# Fitting an antibody to a Termititenax helix-turn-helix protein

The site on this helix-turn-helix domain protein from Termititenax posed a mixed chemical problem. Its helices and loops offered leucine, isoleucine and alanine among long, flexible lysine, arginine and glutamine side chains. A binder had to cover nonpolar surface without leaving the neighboring charges and amides short of partners.

Target sequence: MSDSQELQELCAILAKCCPKLSGEFLRAILTPNELRELCQRWRIIKMLAAGKAQREIAQTLKTSLCKITRGSRELQKKNSPLLQALQIRKQLRSQ

Starting antibody Fv: VH: QVQLRESGPGLVKPSQTLSLTCTVSGDSVSRSNVNWNWIRQRPGRGLEWIGYIYSSGVTYYNPSLRSRIAISLETAKNQLSLRLSSVSAADTAIYYCARAGVPDPSSPFFLALDFWGQGTLVTVSS VL: DIQMTQSPSSLSASVGDRVTITCRASHNVYTLLNWYQQKPGKAPKLLIYAADNLHSGVPSRFSGSGSRTDFTLTISSLQPEDFAAYYCQQDLLDYYTFGQGTRLEIK

This is the structural model for those sequences.
Amino acid sequence: MSDSQELQELCAILAKCCPKLSGEFLRAILTPNELRELCQRWRIIKMLAAGKAQREIAQTLKTSLCKITRGSRELQKKNSPLLQALQIRKQLRSQ
Amino acid sequence: QVQLRESGPGLVKPSQTLSLTCTVSGDSVSRSNVNWNWIRQRPGRGLEWIGYIYSSGVTYYNPSLRSRIAISLETAKNQLSLRLSSVSAADTAIYYCARAGVPDPSSPFFLALDFWGQGTLVTVSS
Amino acid sequence: DIQMTQSPSSLSASVGDRVTITCRASHNVYTLLNWYQQKPGKAPKLLIYAADNLHSGVPSRFSGSGSRTDFTLTISSLQPEDFAAYYCQQDLLDYYTFGQGTRLEIK
């Protein structure tokens, strides 16, 4: 079974989970280091969307410019899933 | 077919409150993932965004007008409203209501002002 | 606070010309930029969303390009019905900002 098929199955399962179960799932399947990196990548995305300079992000989050540059590149893609996630976050914060 | 119609008095005296209603048909003001906007256009000028409201009642306003704006929903009538207090001649404009909706359902979180009312002229004059 | 600056403020062109209108954001807005057309005496209508996606029913002579801070609306072969004002609008922040507009007049 390909990585694409495995990812499709994982995404289908997560789409049926409430937020609490989704968090428990991620903590169970990821190591602590993997979970920390996932959360850091999301923090980078939020700071980029807030207009923070890349040097400021690197200093604040204690992370590499490489990860920040990757986040910026992903945000700029056509129909970026990360831009869509930020729009979802905006709506959630408006509740 | 989504349609928006502005209504309200066309003439308002200085220092009074401008009050407009937008009636929505073909959609619900309670719909999630969209927001409902007021935009105006002064004579000979460009578009000026006034504010928008989500179905939750949460509002965002143009900072330059914020102290004078109130936007609300009347869900039972499927309407949104604008109140602009302490008006002056500078508030003379065509007022539009508009939906920020989803132009492409396959990208459901990219919004754009896809439906506009025809606009209503409000003149502020003694 | 994100400012949107359009260039030129106005232009005249002939039917059949290629017309380019630019919009510059004061901050990186990624691809969250929309374009609207307003014909004289009419409400605006959506042309392009998310920088380069053509809205349903908009003629294919219209196209959008750009990302980050620099965006372009292009009309490949100008038609008489394209006489209008054009506005860009950002959607990155919690509030919308329009550019000041570009008025296109037909010679």
């Amino acid at each position: 079974m390909s990585d694409s098929q495995e990812l499709q199955e994982l995404c289908a399962i997560l789409a049926k989970c409430c937020p609490k179960l989704s968090g428990e799932f991620l903590r169970a399947i990821l190591t602590p280091n993997e979970l920390r990196e996932l959360c850091q990548r999301w923090r980078i995305i939020k700071m980029l969307a807030a207009g923070k300079a890349q040097r400021e992000i690197a200093q604040t989050l204690k992370t590499s410019l490489c990860k920040i540059t990757r986040g910026s590149r992903e945000l700029q893609k056509k129909n970026s899933p990360l831009l869509q996630a930020l729009q979802i976050r905006k709506q959630l914060r408006s509740q | 077919q989504v349609q928006l119609r502005e209504s309200g008095p066309g003439l308002v005296k200085p220092s009074q409150t401008l009050s407009l209603t937008c009636t929505v048909s073909g959609d619900s003001v309670s719909r999630s993932n969209v927001n409902w906007n007021w935009i105006r256009q002064r004579p000979g000028r460009g578009l000026e965004w006034i504010g928008y409201i989500y179905s939750s009642g949460v509002t965002y306003y143009n900072p330059s007008l914020r102290s004078r704006i109130a936007i609300s929903l009347e869900t039972a009538k499927n309407q949104l409203s604008l109140r602009l207090s302490s008006v002056s001649a500078a508030d003379t404009a065509i007022y539009y209501c508009a939906r920020a909706g989803v132009p492409d359902p396959s990208s459901p979180f990219f919004l754009a002002l896809d439906f506009w009312g025809q606009g209503t002229l409000v003149t502020v004059s003694s | 606070d994100i400012q949107m600056t359009q260039s030129p403020s106005s232009l005249s062109a002939s039917v059949g010309d290629r017309v380019t209108i630019t919009c510059r954001a004061s901050h990186n807005v990624y691809t969250l930029l929309n374009w609207y057309q307003q014909k004289p005496g009419k409400a605006p209508k959506l042309l392009i969303y998310a920088a380069d996606n053509l809205h349903s029913g908009v003629p294919s002579r219209f196209s959008g390009s750009g990302s980050r801070t620099d965006f372009t609306l292009t009309i490949s072969s100008l038609q008489p019905e394209d006489f209008a004002a054009y506005y860009c609008q950002q959607d990155l922040l919690d509030y919308y900002t329009f550019g000041q507009g570009t008025r296109l007049e037909i010679k």

Residues were numbered sequentially along each chain, not by an antibody convention. None of these antibodies was made or assayed, and all structures and binding effects were predictions. Each candidate was built on the baseline, the best design up to that point, and compared with it.

## Heavy-chain N33D

Heavy-chain N33, in CDR-H1, only grazed target Q91. Replacing it with aspartate was predicted to be neutral, and the baseline stayed unchanged. D33 remained just as peripheral, so the added charge apparently had little to act on.

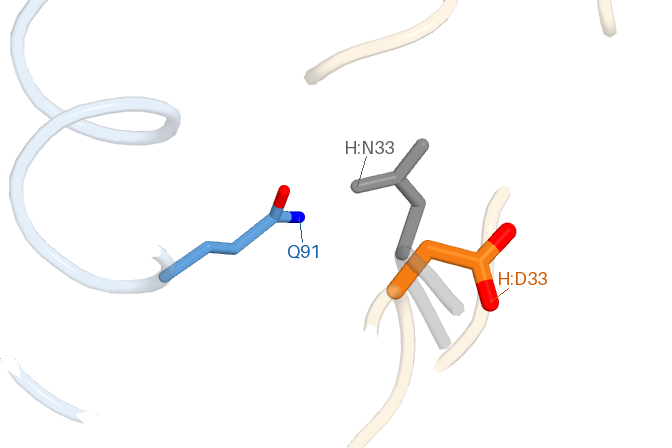
Heavy-chain N33D beside target Q91, with the old side chain in gray, the new one in orange and the target in blue. Dashes in these pictures mark polar contacts in a single prediction; the discussion ignores those that don't recur across predictions.

## Light-chain N53D

Light-chain N53, in CDR-L2, hydrogen-bonded to target K78. The aspartate variant was predicted to bind more tightly and became the baseline.

D53 formed a salt bridge with K78, joining light-chain D52, and the added electrostatic attraction probably explained the gain. Elsewhere, heavy-chain S107 acquired a hydrogen bond to target N79, while heavy-chain Y60 and light-chain D91 gained hydrogen bonds with K90. Heavy-chain Y54 and S56 let go of target S94, and light-chain Y30 lost its bond to the L48 backbone.

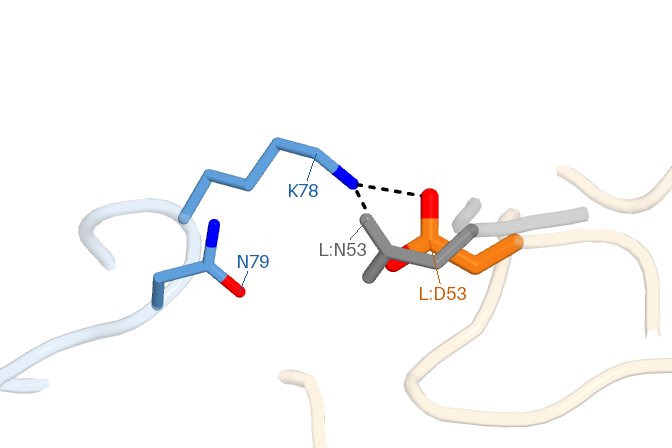
Light-chain N53D with target K78 and N79.

## Heavy-chain S56R, light-chain L32Y and D94S

Heavy-chain S56 brushed target Q91, light-chain L32 rested against L83, and light-chain D94 formed a salt bridge with R93. Changing them to arginine, tyrosine and serine gave a large predicted loss, and the candidate was dropped.

No reliable binding arrangement emerged. Crowding near L83, loss of an ion pair and extra positive charge near a basic surface were all possible causes.

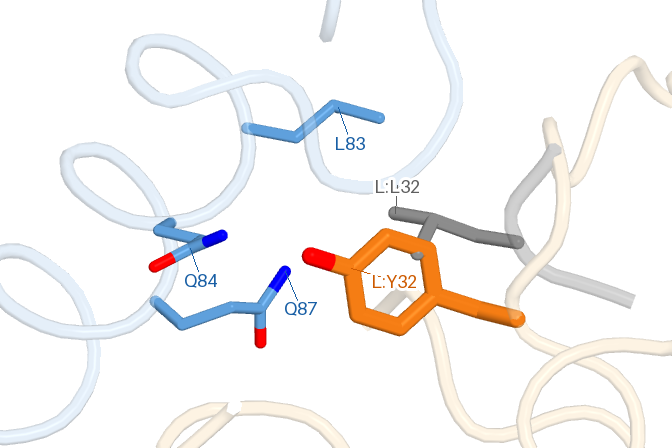
Light-chain L32Y with target L83, Q84 and Q87.

## Heavy-chain D104N and F109Y

In CDR-H3, heavy-chain D104 had no persistent target contact, while F109 lay against target Q84 and I88. With asparagine and tyrosine in their places, predicted affinity was higher, and both were carried forward.

N104 still had no lasting contact, and Y109 covered the same residues as before. The backbones of light-chain D91 and L92 lost hydrogen bonds to target Q87 and K90, respectively. The contacts did not explain the gain, and neither substitution could be credited alone.

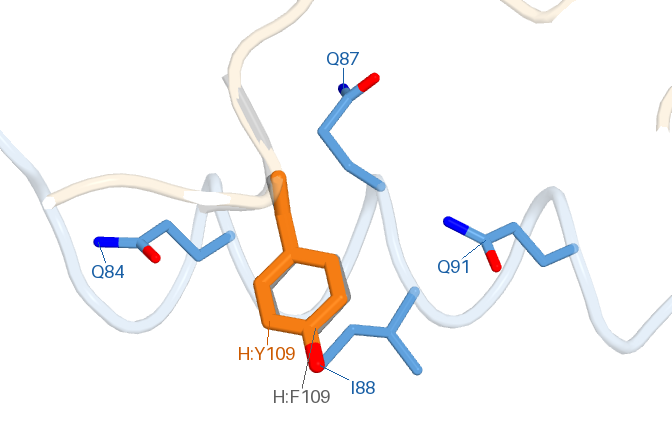
Heavy-chain F109Y with target Q84, Q87, I88 and Q91.

## Heavy-chain S56H and V58T, light-chain L93F

Heavy-chain S56 skimmed target Q91, and V58 lay loosely near K90, Q91 and S94. Light-chain L93 hydrogen-bonded to target K90 through its backbone. The combination of histidine, threonine and phenylalanine came out ahead in the prediction and became the baseline.

H56 packed against Q91 and hydrogen-bonded to its backbone, while T58 stayed marginal. F93 kept the K90 bond and reached target A50, and light-chain L92 recovered its own backbone bond to K90. The rings probably filled space the earlier side chains had left open, though their contributions were not separated.

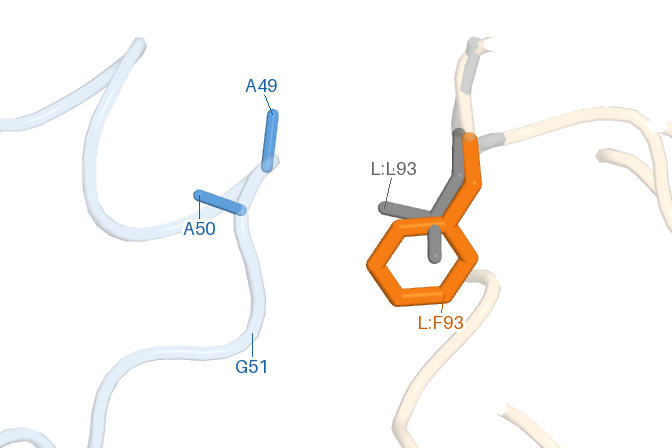
Light-chain L93F with target A49, A50 and G51.

## Light-chain Y30N

Light-chain Y30, in CDR-L1, lay across target L75, Q76 and L83. Asparagine here was predicted to be strongly deleterious and was not kept.

The antibody could no longer be placed on the target with confidence. This lone substitution suggested that the broad ring was an anchor, covering leucine surface that a short, polar amide could not.

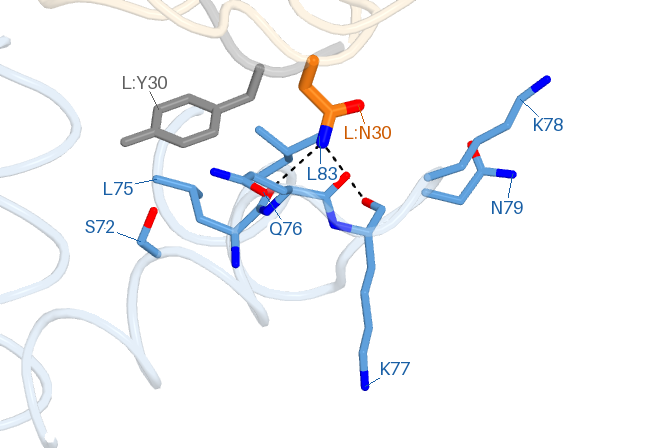
Light-chain Y30N with the surrounding target residues, including L75, Q76 and L83.

## Heavy-chain Y54E, light-chain T31W and D53W

Heavy-chain Y54 leaned on target Q91. Light-chain T31 made glancing contact with Q76, K77 and L83, and light-chain D53 paired with K78. The candidate, with glutamate in the heavy chain and tryptophan at both light-chain positions, fell far behind in the prediction and was discarded.

Its placement was too uncertain to assign contacts. It had given up an aromatic contact and a salt bridge, and the bulky tryptophans may also have crowded the target loop.

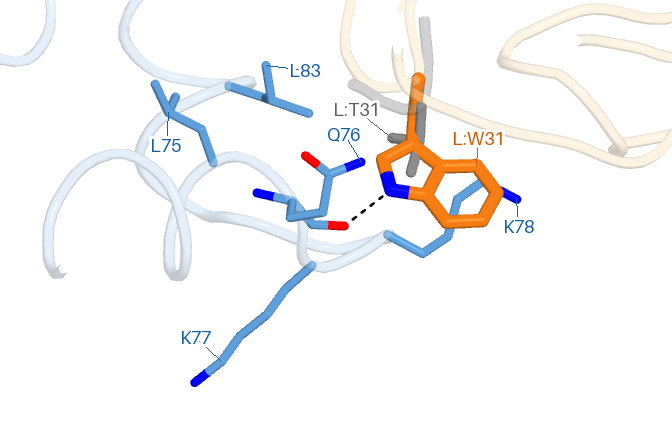
Light-chain T31W with target L75, Q76, K77, K78 and L83.

## Heavy-chain Y60L, light-chain F93Q and D94S

Heavy-chain Y60 packed against target K90 and hydrogen-bonded to its backbone. Light-chain F93 touched A50 and bonded to K90, and D94 paired with R93. Leucine, glutamine and serine at these positions lowered predicted affinity, so the baseline stood.

L60 contacted target Q95 instead, Q93 retained only the backbone bond, and S94 lost the salt bridge. Heavy-chain H56 and light-chain L92 also lost hydrogen bonds. A new bond from light-chain N28 to target Q76 apparently did not compensate.

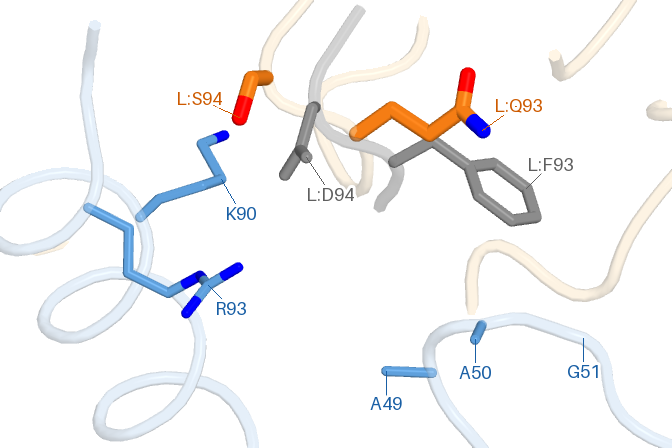
Light-chain F93Q and D94S with target A49, A50, G51, K90 and R93.

## Heavy-chain N33R and Y60L, light-chain D91Y

Heavy-chain N33 sat at the fringe of target Q91, and Y60 held K90. Light-chain D91 formed a salt bridge with K90 and, in this baseline, backbone hydrogen bonds to Q87 and K90. The arginine, leucine and tyrosine variant was predicted to bind more weakly and was set aside.

R33 stayed peripheral, L60 had no stable contact, and light-chain Y91 kept only the backbone bond to K90. Although heavy-chain T58 picked up target S94, the looser hold on K90 was the likely cost.

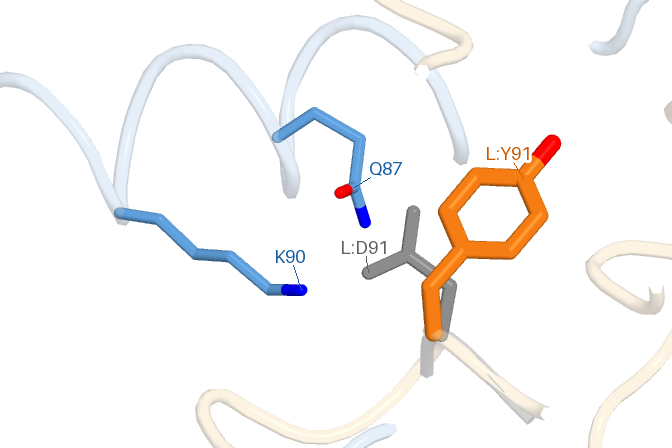
Light-chain D91Y with target Q87 and K90.

## Heavy-chain Y54R and F110H, light-chain D94S

Heavy-chain Y54 rested on target Q91, F110 covered N79, L83 and Q84, and light-chain D94 paired with R93. Introducing arginine, histidine and serine produced a large predicted loss, leaving the baseline in place.

R54 packed against K90 and Q91 and bonded to the K90 backbone. However, H110 disengaged, the R93 salt bridge vanished, and heavy-chain H56, Y60 and S107 lost hydrogen bonds. Histidine was probably too polar for the L83 patch, though the other changes could share the blame.

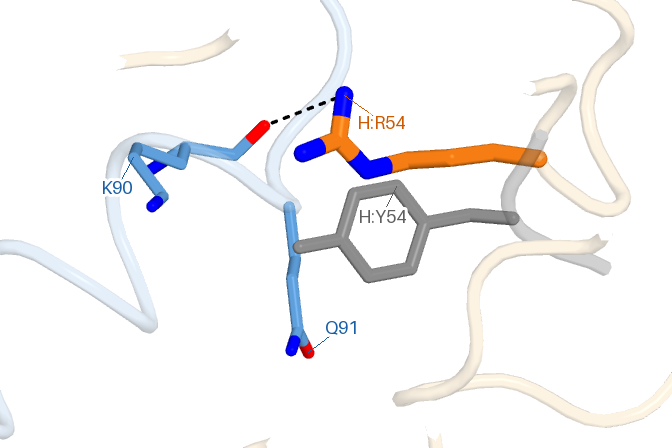
Heavy-chain Y54R with target K90 and Q91.

## Heavy-chain Y109S and F110L, light-chain Y30G

Heavy-chain Y109 covered target Q84 and I88, while heavy-chain F110 and light-chain Y30 converged on L83. Reducing them to serine, leucine and glycine was predicted to be severely deleterious, and the candidate was rejected.

No dependable complex was obtained. Much of the nonpolar cover had been removed, and the earlier Y30N result suggested that losing that tyrosine alone might have sufficed.

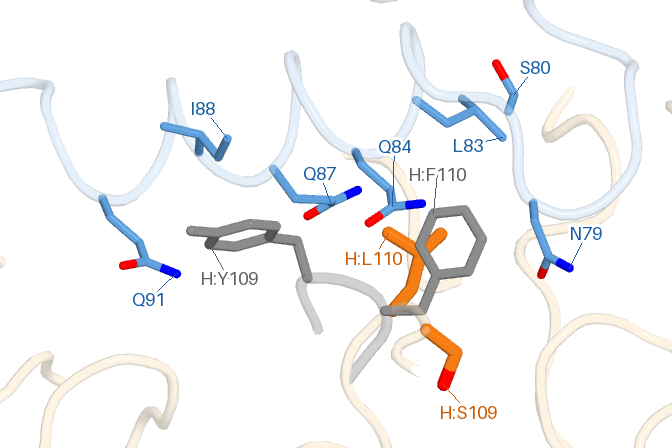
Heavy-chain Y109S and F110L laid onto the baseline pose, with target residues including N79, L83, Q84 and I88.

## Heavy-chain F110P, light-chain L32Q and F93G

Heavy-chain F110 and light-chain L32 both touched target L83, and light-chain F93 lay against A50. With proline, glutamine and glycine substituted, the candidate came out behind in the prediction and was not retained.

P110 lost steady contact, Q32 still touched L83, and G93 kept its backbone bond to K90 without reaching A50. Light-chain D91 lost its salt bridge. Reduced packing plausibly outweighed new contacts from heavy-chain Y54 to K90 and light-chain H27 to G51.

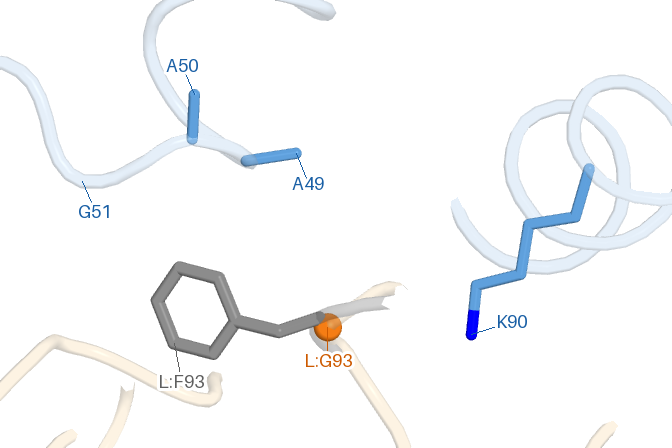
Light-chain F93G with target A49, A50, G51 and K90.

## Heavy-chain S107Q, light-chain D53N and F93Y

Heavy-chain S107 hydrogen-bonded to target N79, light-chain D53 paired with K78, and F93 contacted A50 and K90. Predicted affinity was lower with glutamine, asparagine and tyrosine, and the baseline held.

Q107 touched N79 without the hydrogen bond, and N53 exchanged the salt bridge for a hydrogen bond. Y93 kept its contacts and extended to G51, so the weaker polar interactions seemed the likelier cause.

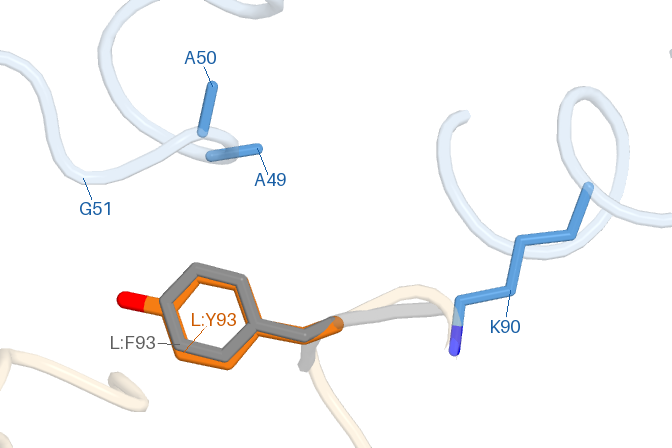
Light-chain F93Y with target A49, A50, G51 and K90.

## Heavy-chain F110L, light-chain D53N and F93V

Heavy-chain F110 spanned target N79, L83 and Q84, light-chain D53 engaged K78, and F93 reached A50. The change to leucine, asparagine and valine was predicted to be deleterious and was not adopted.

L110 kept L83 and Q84 but lost N79, which heavy-chain S107 now packed against. N53 again lacked the salt bridge, V93 fell short of A50, and light-chain L92 lost its bond to K90. Several modest losses probably added up.

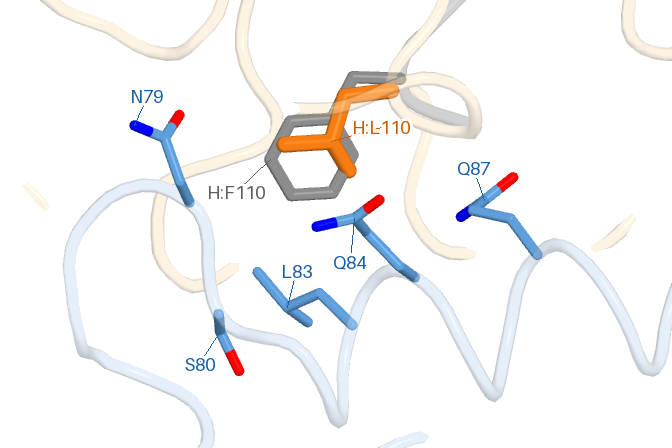
Heavy-chain F110L with target N79, S80, L83, Q84 and Q87.

## Light-chain N28E, L32R and D91K

Light-chain N28 grazed target S72 and Q76, L32 touched L83, and D91 held Q87 and K90. The glutamate, arginine and lysine variant was predicted to bind far more weakly and was not carried forward.

The antibody shifted on the target. E28 bonded to Q76, R32 still touched L83, and K91 merely brushed Q87. Light-chain F93 gained packing against L86, Q87 and K90, while heavy-chain Y54, H56 and Y60 lost interactions with K90 or Q91. Turning a salt-bridge partner of K90 into a like charge plausibly drove the shift.

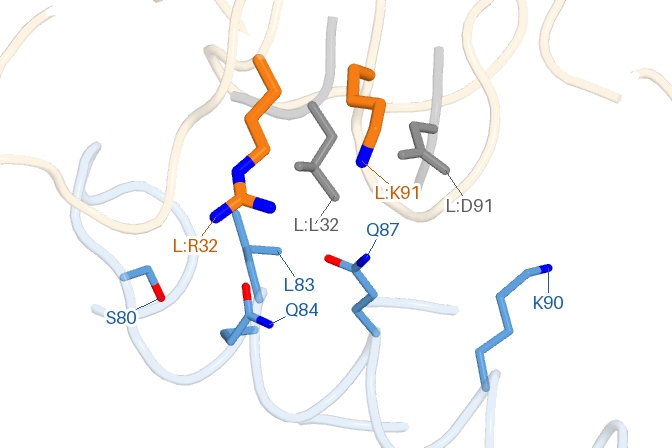
Light-chain L32R and D91K with target S80, L83, Q84, Q87 and K90.

## The resulting design

The best design carried heavy-chain S56H, V58T, D104N and F109Y, with light-chain N53D and L93F. It was predicted to bind far more tightly than the starting antibody, with a confidently modelled interface.

Final antibody Fv: VH: QVQLRESGPGLVKPSQTLSLTCTVSGDSVSRSNVNWNWIRQRPGRGLEWIGYIYSHGTTYYNPSLRSRIAISLETAKNQLSLRLSSVSAADTAIYYCARAGVPNPSSPYFLALDFWGQGTLVTVSS VL: DIQMTQSPSSLSASVGDRVTITCRASHNVYTLLNWYQQKPGKAPKLLIYAADDLHSGVPSRFSGSGSRTDFTLTISSLQPEDFAAYYCQQDLFDYYTFGQGTRLEIK

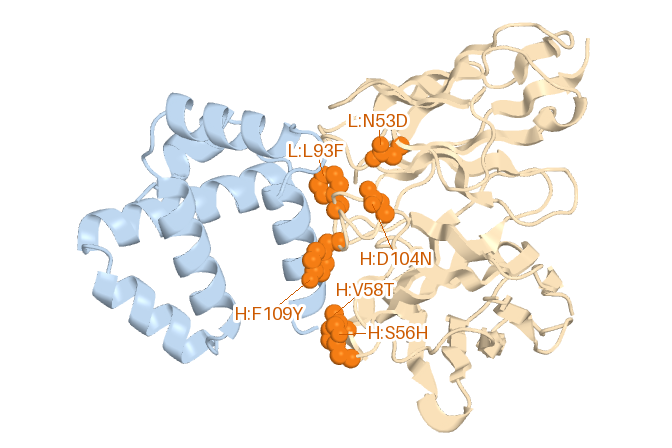
The final complex, with the target in pale blue, the antibody in pale orange and the changed side chains as orange spheres.

## What the target wanted from a binder

The predictions favored broad aromatic cover around target L75, L83 and I88, supplied by light-chain Y30 and heavy-chain Y109 and F110, with light-chain L32 alongside. They also favored acidic partners for the basic residues: light-chain D52 and D53 for K78, D91 for K90, and D94 for R93. Single substitutions supported Y30 and D53, while evidence for the rest came from combinations or modelled contacts.

Around this core, the preferred design placed rings at heavy-chain Y54, H56 and Y60 against target K90 and Q91, and light-chain F93 against A50. The small hydroxyl side chain of heavy-chain S107 bonded to N79, and the CDR-L3 backbone helped hold K90.

The predictions disfavored combinations that shrank these aromatic side chains, removed the acids or brought positive charge near K90. New contacts at the margins did not make up for losing the central ones.